# Mutating a minibinder against antibiotic biosynthesis monooxygenase

A tryptophan on a helix of the target, antibiotic biosynthesis monooxygenase, was the landmark of this site. Around it lay a nonpolar patch of helix and strand, bordered by charged side chains. A script mutated a 71-residue minibinder against this surface, always working from the best design so far, here called the template. All structures and changes in binding came from a computational model, and none was measured.

Target sequence: MQVSEKCRGFTQLIEFQINPQQQDALVAALSTQSERLAEGHDGFLSASVQVSEDGRRVLNYLQWQSRADGEAAFKFFEQRGEDFWTLIRAHQATVVTFGSFQVLQSFERSHDNALHCRLNG

Starting binder: SSANLRFFKLLEVMSAMSEDELINLRKAVAEGKLGKVPEAMRKEVSEKTEEQRDVFLNIISGFIQRRKEEQ

This is the structural model for those sequences.
């Protein structure tokens, strides 16, 4: 297994509380957003939309090469009329957690079943 | 600017607040007392419609609940 030096990047997470009736629609909207971000921005690294085991919270977990890359992506996204205030109102959601993180190291298993550290700058 | 970046800025400011600070923020926003709102978010809060303010109050309540769950 080869482990590279320090991996860097920028993680942003938003955790929503949502009624169960709205959960599938919120997840679909966040997934569509993530697909568009991935296709439109070279600085995009990954996205994960997660639901809590009790089904009451949805976590939107995004990783970028830098804060500036994430900001550029969301400015572009807004020009298409898509913003978080609208998303929250449309799904009757609320935000219960927000965080921004500098990524110091990350590890993932590749398709060759090896553990890789991704160096992001 | 960007509405999304201003939204993230509001959330970043709130993420650094204690439970008591969030309770005071919620009261200030609900009562319209902008002088008691932190300077970093005052302009953005002042620009909210009544409906947007209600959404924001619910978000503040969510942050408060999360603080209580962490204790």
């Amino acid at each position: 297994m080869q482990v590279s030096e320090k991996c860097r990047g920028f993680t942003q997470l938003i955790e929503f509380q949502i009624n169960p009736q709205q959960q599938d629609a919120l997840v679909a909207a966040l997934s569509t957003q993530s697909e568009r971000l991935a296709e439109g921005h070279d600085g995009f690294l990954s996205a994960s939309v997660q639901v809590s085991e009790d089904g009451r919270r949805v976590l939107n977990y995004l990783q970028w090469q830098s804060r500036a890359d994430g900001e550029a992506a969301f400015k572009f996204f807004e020009q298409r009329g898509e913003d978080f205030w609208t998303l929250i109102r449309a799904h009757q959601a609320t935000v219960v957690t927000f965080g921004s993180f500098q990524v110091l190291q990350s590890f993932e298993r590749s398709h060759d079943n090896a553990l890789h550290c991704r160096l992001n700058g | 600017s960007s509405a999304n970046l201003r939204f993230f800025k509001l959330l970043e400011v709130m993420s650094a607040m204690s439970e008591d600070e969030l309770i005071n923020l919620r009261k200030a926003v609900a009562e319209g007392k902008l002088g008691k709102v932190p300077e970093a978010m005052r302009k953005e809060v002042s620009e909210k419609t009544e409906e947007q303010r209600d959404v924001f109050l619910n978000i503040i309540s969510g942050f408060i609940q999360r603080r209580k769950e962490e204790q």

In the starting design, which was the first template, binder helix 1 crossed the target's Phe74, Phe84, Trp85 and Phe98. Helix 4 ran from the target's Trp85 and Arg89 to its strand at Thr94 through Thr97. Below, mutated residues are always the binder's, and their contact partners are the target's.

## Trial 1: Ser2→Asn and Glu12→Val

Ser2, in the opening loop, hydrogen-bonded to the target's Glu78, while Glu12 in helix 1 formed a salt bridge with Arg67 and lay against Phe98. In predicted binding, Ser2→Asn with Glu12→Val made the binder far inferior to the template. Asn2 rested on Lys75, and Val12 kept only Phe98. Losing the polar links probably hurt, though the cost could not be divided between them.

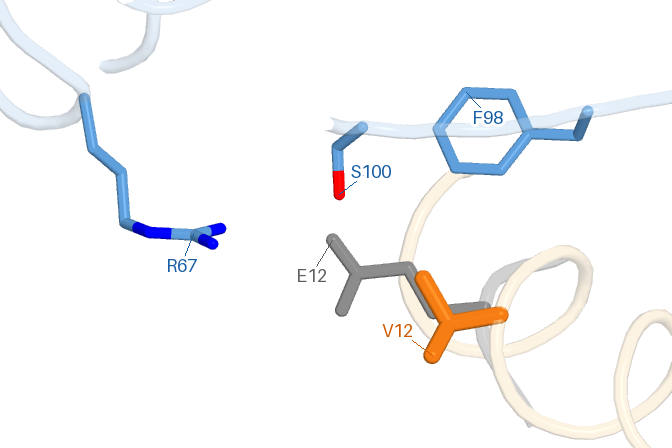
Glu12→Val near Arg67 and Phe98, with the old side chain gray, the new one orange and target residues blue. Each close-up shows one of several predicted models, with close polar atoms joined by dashes; the text goes by what most predictions agree on, which may be fewer bonds.

## Trial 2: Ser2→Glu and Ile59→His

Ser2 bonded to the target's Glu78, and the backbone of Ile59 in helix 4 bonded to Thr94. Ser2→Glu with Ile59→His greatly weakened modelled binding. Glu2 found no lasting partner, while His59 touched Thr94 and Val95 and hydrogen-bonded to the Val95 backbone. Glu78 may have repelled the new acid, and histidine may have suited its nonpolar surroundings poorly.

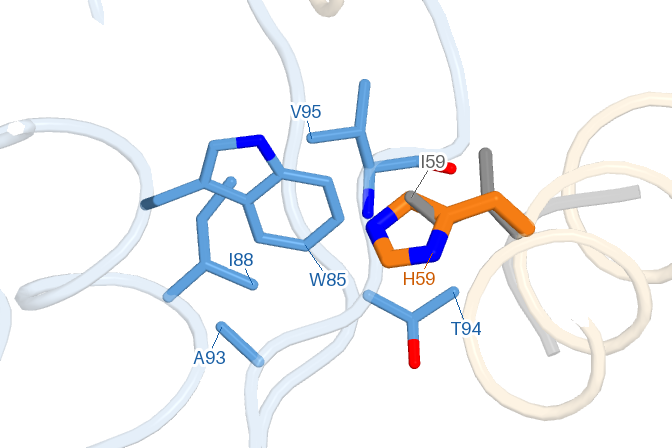
Ile59→His among the target's Trp85, Ile88, Thr94 and Val95.

## Trial 3: Phe63→Val and Arg66→Glu

In helix 4, Phe63 covered the target's Val95, Val96 and Thr97. Arg66 paired with Glu15 and hydrogen-bonded to Thr97, close to the target's like-charged Arg57. The computed result for Phe63→Val with Arg66→Glu was much weaker binding. Val63 only grazed Val95, and Glu66 paired with Arg57. That new salt bridge apparently could not replace the lost hold on the strands.

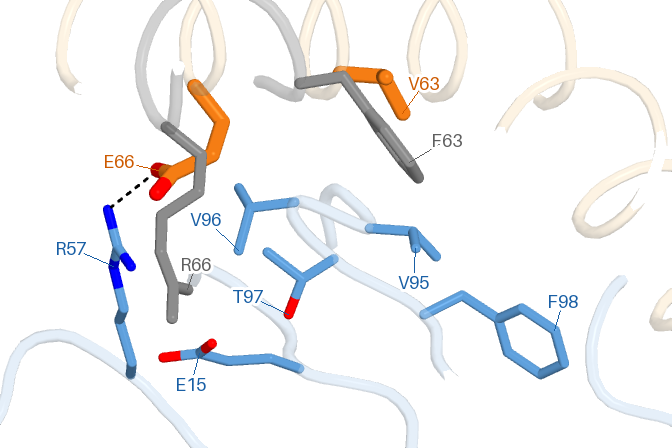
Arg66→Glu and Phe63→Val with the target's Glu15, Arg57, Val95, Val96 and Thr97.

## Trial 4: Glu51→Asp and Gly62→Ala

Glu51 in helix 4 lay along the target's Arg89 in a salt bridge, and Gly62, further along, skimmed Val95 and Val96. Glu51→Asp with Gly62→Ala left the binder about on par with the template in predicted binding. The shorter Asp51 lost Arg89, while Ala62 settled against Val96. A small loss and a small gain may have cancelled.

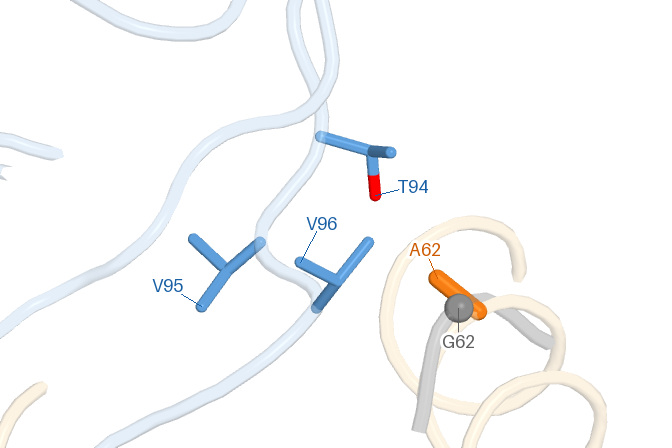
Gly62→Ala opposite the target's Thr94, Val95 and Val96.

## Trial 5: Lys48→Val and Ile59→Lys

Lys48, in the loop before helix 4, leaned on the target's Trp85, and Ile59 made its backbone bond to Thr94. Lys48→Val with Ile59→Lys was predicted to weaken binding sharply. The model could not place this binder reliably, so its contacts were unknown. Burying a charge at position 59 was one plausible cause.

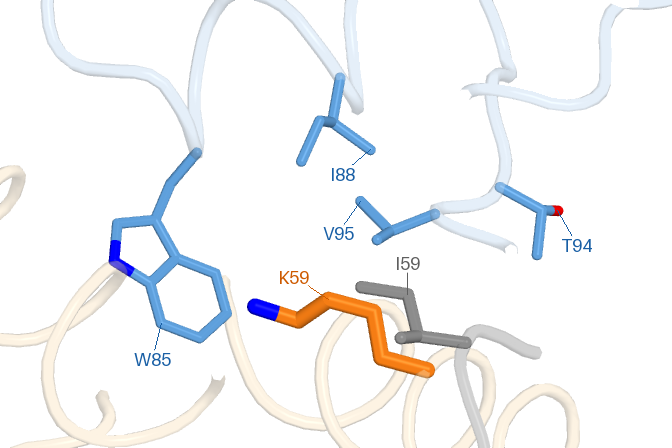
Ile59→Lys with the target's Trp85, Ile88, Thr94 and Val95.

## Trial 6: Asn4→Tyr and Leu10→Phe

In helix 1, Asn4 touched the target's Asp83 and hydrogen-bonded to Glu78 and the Phe84 backbone, while Leu10 met Trp85. For Asn4→Tyr with Leu10→Phe, the model computed weaker binding. Tyr4 kept the Phe84 bond and reached Phe74 but lost Glu78, and Phe10 had no steady partner. The rings may have been too bulky to seat the helix as before.

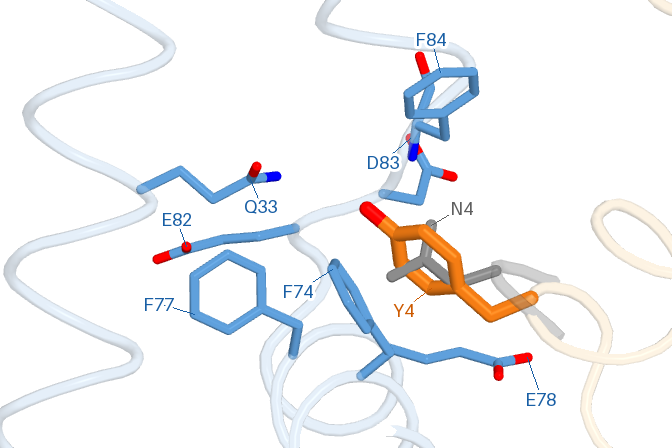
Asn4→Tyr amid the target's Phe74, Glu78, Asp83 and Phe84.

## Trial 7: Ser2→Trp and Arg66→Gln

Ser2 held the target's Glu78 at one end of the interface, and Arg66 held Glu15 and Thr97 at the other. In modelled binding, Ser2→Trp with Arg66→Gln put the binder far below the template. Trp2 merely brushed Glu71, as Gln66 did Val96, and the binder's Ala3 and Asn4 lost their backbone bonds to Glu78. Both ends seemed to have come loose.

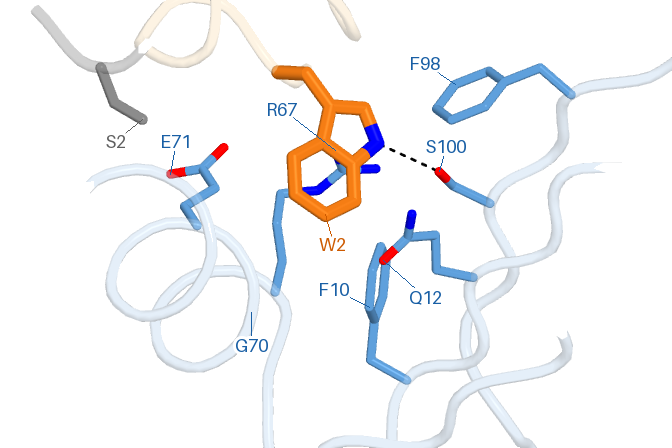
Ser2→Trp near the target's Arg67, Gly70 and Glu71, with the old binder laid onto the new pose.

## Trial 8: Glu12→Arg and Phe56→Tyr

Glu12 paired with the target's Arg67 and touched Phe98, and Phe56 in helix 4 rested against Trp85. Glu12→Arg with Phe56→Tyr weakened predicted binding. Both new residues kept their aromatic partners, but Arg12 set a positive charge beside Arg67, and the binder's Leu10 slipped off Trp85. Turning attraction into repulsion was the likeliest cause, though the tyrosine may have contributed.

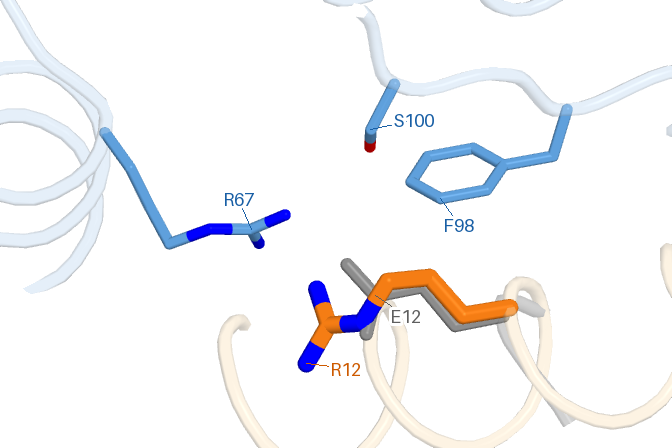
Glu12→Arg beside the target's Arg67, Phe98 and Ser100.

## Trial 9: Phe8→Leu and Glu44→Gln

Phe8 in helix 1 nestled among the target's Gln12, Ile14, Phe74, Phe84 and Phe98, whereas Glu44 in helix 3 hardly reached Trp85. Binding computed for Phe8→Leu with Glu44→Gln was essentially unaltered. Leu8 gave up Gln12 and Ile14 but kept the phenylalanines, and Gln44 made no stable contact. An aliphatic side chain appeared sufficient for this aromatic pocket.

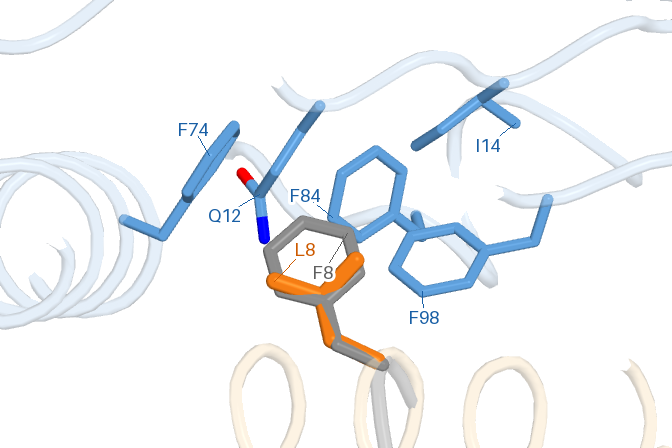
Phe8→Leu among the target's Gln12, Ile14, Phe74, Phe84 and Phe98.

## Trial 10: Ser1→Glu and Phe8→Val

Ser1, at the binder's tip, lightly touched the target's Glu78, and Phe8 occupied the aromatic pocket. In expected binding, Ser1→Glu with Phe8→Val left the binder roughly level with the template. Glu1 had no regular partner, and Val8 still reached Phe74, Phe84 and Phe98. This again suggested that position 8 did not need a ring.

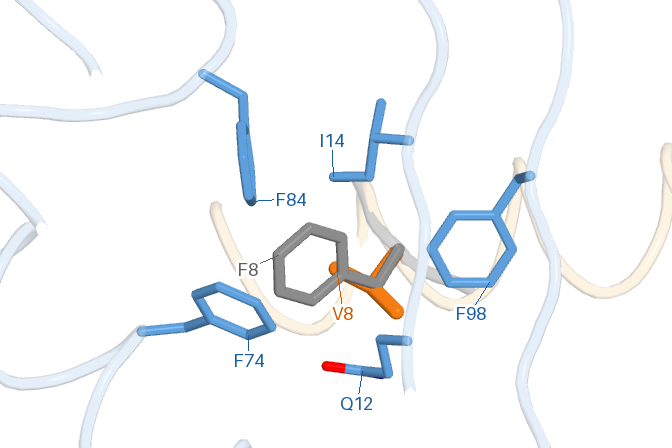
Phe8→Val with the target's Phe74, Phe84 and Phe98.

## Trial 11: Phe7→Gly and Arg66→Leu

Phe7 in helix 1 pressed against the target's Phe84, Trp85 and Ile88, and Arg66 linked to Glu15 and Thr97. Phe7→Gly with Arg66→Leu severely weakened predicted binding. No trustworthy arrangement of the complex emerged, leaving only chemistry as a guide. Glycine probably left a cavity and loosened the helix, while leucine could not form a salt bridge.

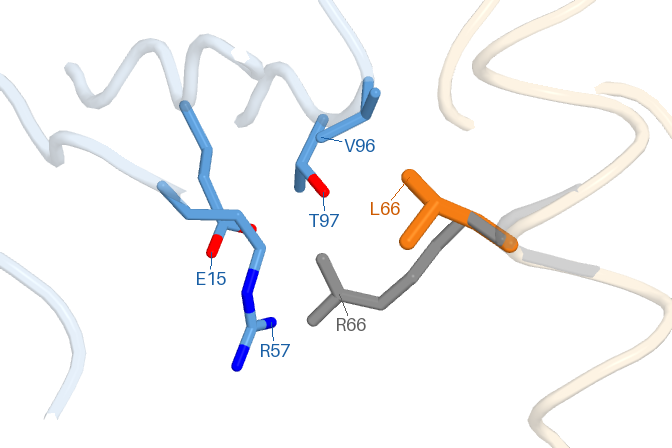
Arg66→Leu near the target's Glu15, Arg57 and Thr97, with the variant laid onto the earlier design's pose.

## Trial 12: Asn4→Asp and Arg66→Lys

Asn4 engaged the target's Glu78, Asp83 and Phe84, and Arg66 engaged Glu15 and Thr97. The calculation for Asn4→Asp with Arg66→Lys gave weaker binding. Lys66 preserved the arginine's interactions, but Asp4 lost its hydrogen bonds and only skirted Lys75 and Glu78. Position 4 was thus the likelier cause, since aspartate lacks the amide's hydrogen-bond donor and brought negative charge to an acidic patch.

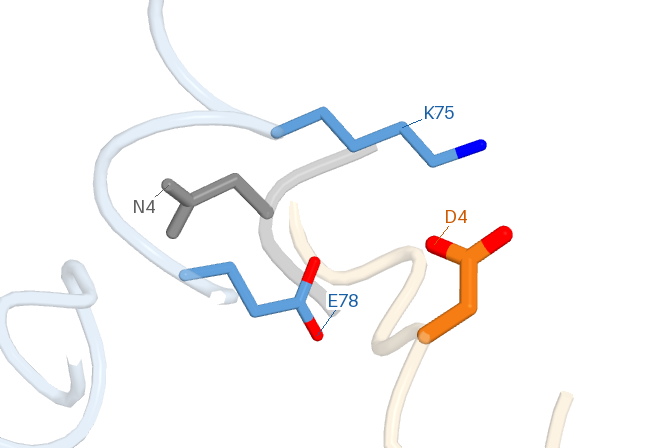
Asn4→Asp near the target's Lys75 and Glu78, with the old binder laid onto the new pose.

## Trial 13: Glu51→Leu and Gly62→Ala

Glu51 formed its salt bridge with the target's Arg89, and Gly62 scarcely met Val95 and Val96. In predicted binding, Glu51→Leu with Gly62→Ala made the binder superior to the template, and both mutations were carried forward. Leu51 lay against Arg89, and Ala62 against Thr94 and Val96. This variant differed from that of trial 4 only at position 51, so leucine outdid aspartate here, perhaps by covering the nonpolar stem of Arg89. The alanine's own share was not isolated.

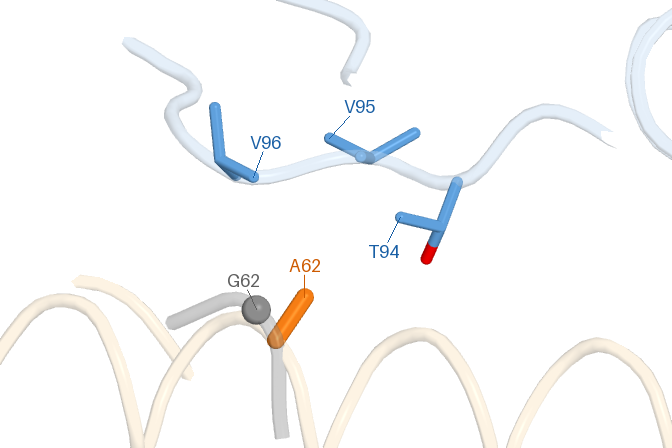
Gly62→Ala facing the target's Thr94, Val95 and Val96.

## Trial 14: Leu10→Ile and Lys48→Leu

In the new template, Leu10 still touched the target's Trp85, but Lys48 no longer had a steady partner. Leu10→Ile with Lys48→Leu strengthened modelled binding, and both mutations joined the template. Ile10 and Leu48 each rested on Trp85, and the binder's Val55 picked up Arg89. A more complete nonpolar enclosure of the tryptophan probably explained the gain, although neither mutation was tested alone.

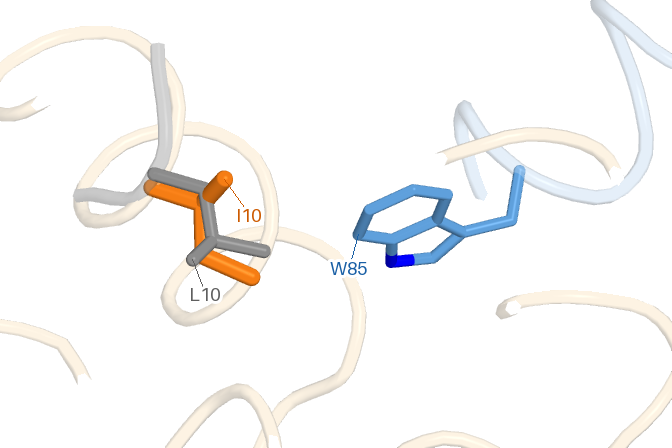
Leu10→Ile next to the target's Trp85.

## Trial 15: Ser15→Arg and Gln52→Tyr

Ser15 in helix 1 hydrogen-bonded to the backbone of the target's Phe98, and Gln52 in helix 4 bordered Trp85. Much weaker binding was computed for Ser15→Arg with Gln52→Tyr. Arg15 made only glancing contact with Phe98 and Gly99, whereas Tyr52 kept Trp85 and added a hydrogen bond to Thr86. Losing the small serine's close bond to the strand was the more probable cause.

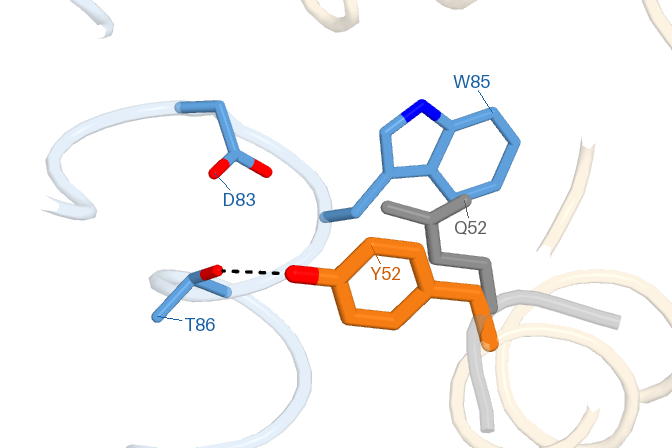
Gln52→Tyr beside the target's Asp83, Trp85 and Thr86.

## Trial 16: Leu51→Asp and Gln52→Glu

Leu51 leaned on the target's Arg89, and Gln52 on Trp85. Leu51→Asp with Gln52→Glu left predicted binding comparable to that of the template, which was retained. Unlike in trial 4, Asp51 formed a salt bridge with Arg89, while Glu52 stayed on Trp85 near the like-charged Asp83. Position 51 could apparently serve through either charge or packing, provided it reached Arg89.

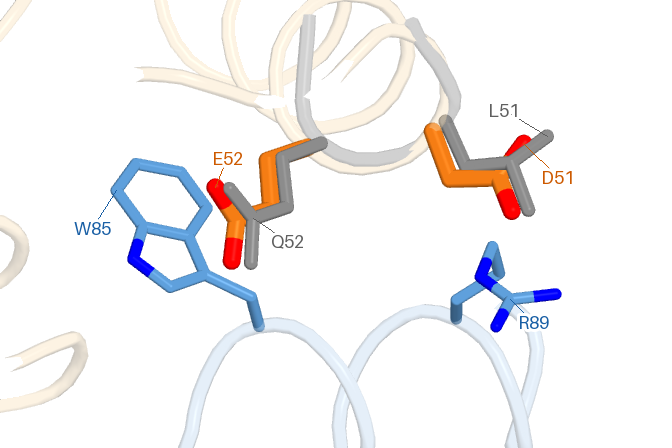
Leu51→Asp and Gln52→Glu with the target's Trp85 and Arg89.

## Trial 17: Phe7→Ala and Ile59→Val

Phe7 spanned the target's Phe84, Trp85 and Ile88, and in this template Ile59 sat against Val95. Phe7→Ala with Ile59→Val was predicted to weaken binding. Ala7 no longer reached Ile88, Val59 made only faint contacts, and the binder's Ile10 and Ser15 lost Trp85 and Phe98, respectively. The smaller side chains probably left the middle of the interface underfilled.

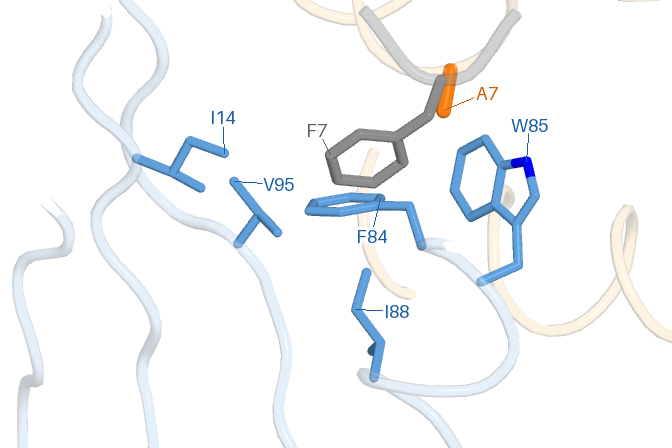
Phe7→Ala among the target's Ile14, Phe84, Trp85, Ile88 and Val95.

## The design with Leu10→Ile, Lys48→Leu, Glu51→Leu and Gly62→Ala

The best design came from trial 14 and carried these four mutations. It was predicted to bind far better than the starting design, and its interface was modelled with confidence.

Final binder: SSANLRFFKILEVMSAMSEDELINLRKAVAEGKLGKVPEAMRKEVSELTELQRDVFLNIISAFIQRRKEEQ

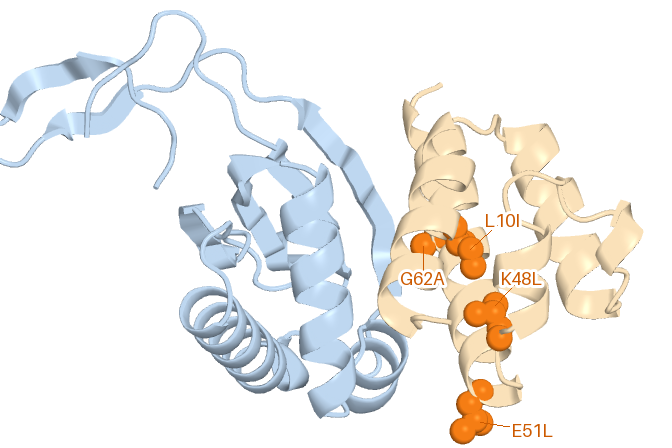
The whole final complex, with the target pale blue, the binder pale orange and the side chains that differ from the start as orange spheres.

## What this target wants from a binder

The predictions favored a largely nonpolar collar around the target's Trp85, built from the binder's Phe7, Ile10, Leu48, Gln52, Val55 and Phe56. Along the target's strand from Thr94 to Val96, they favored sizeable hydrophobic residues at binder positions 59 and 63, with alanine fitting at 62. Position 51 did best when it reached the target's Arg89, and position 8 accepted phenylalanine, leucine or valine.

At the rim, the predictions favored keeping the binder's polar anchors: Ser2 and Asn4 for the target's Glu78 and Phe84 backbone, Glu12 for Arg67, Ser15 for the Phe98 backbone, and a positive side chain at 66 for Glu15.

They disfavored acids or bulky rings at binder positions 2 and 4, arginine at 12 or 15, polar or charged residues at 59, smaller side chains at 7, 59 or 63, and loss of the positive charge at 66. Because every trial paired two mutations, most of these single-position preferences remained inferences.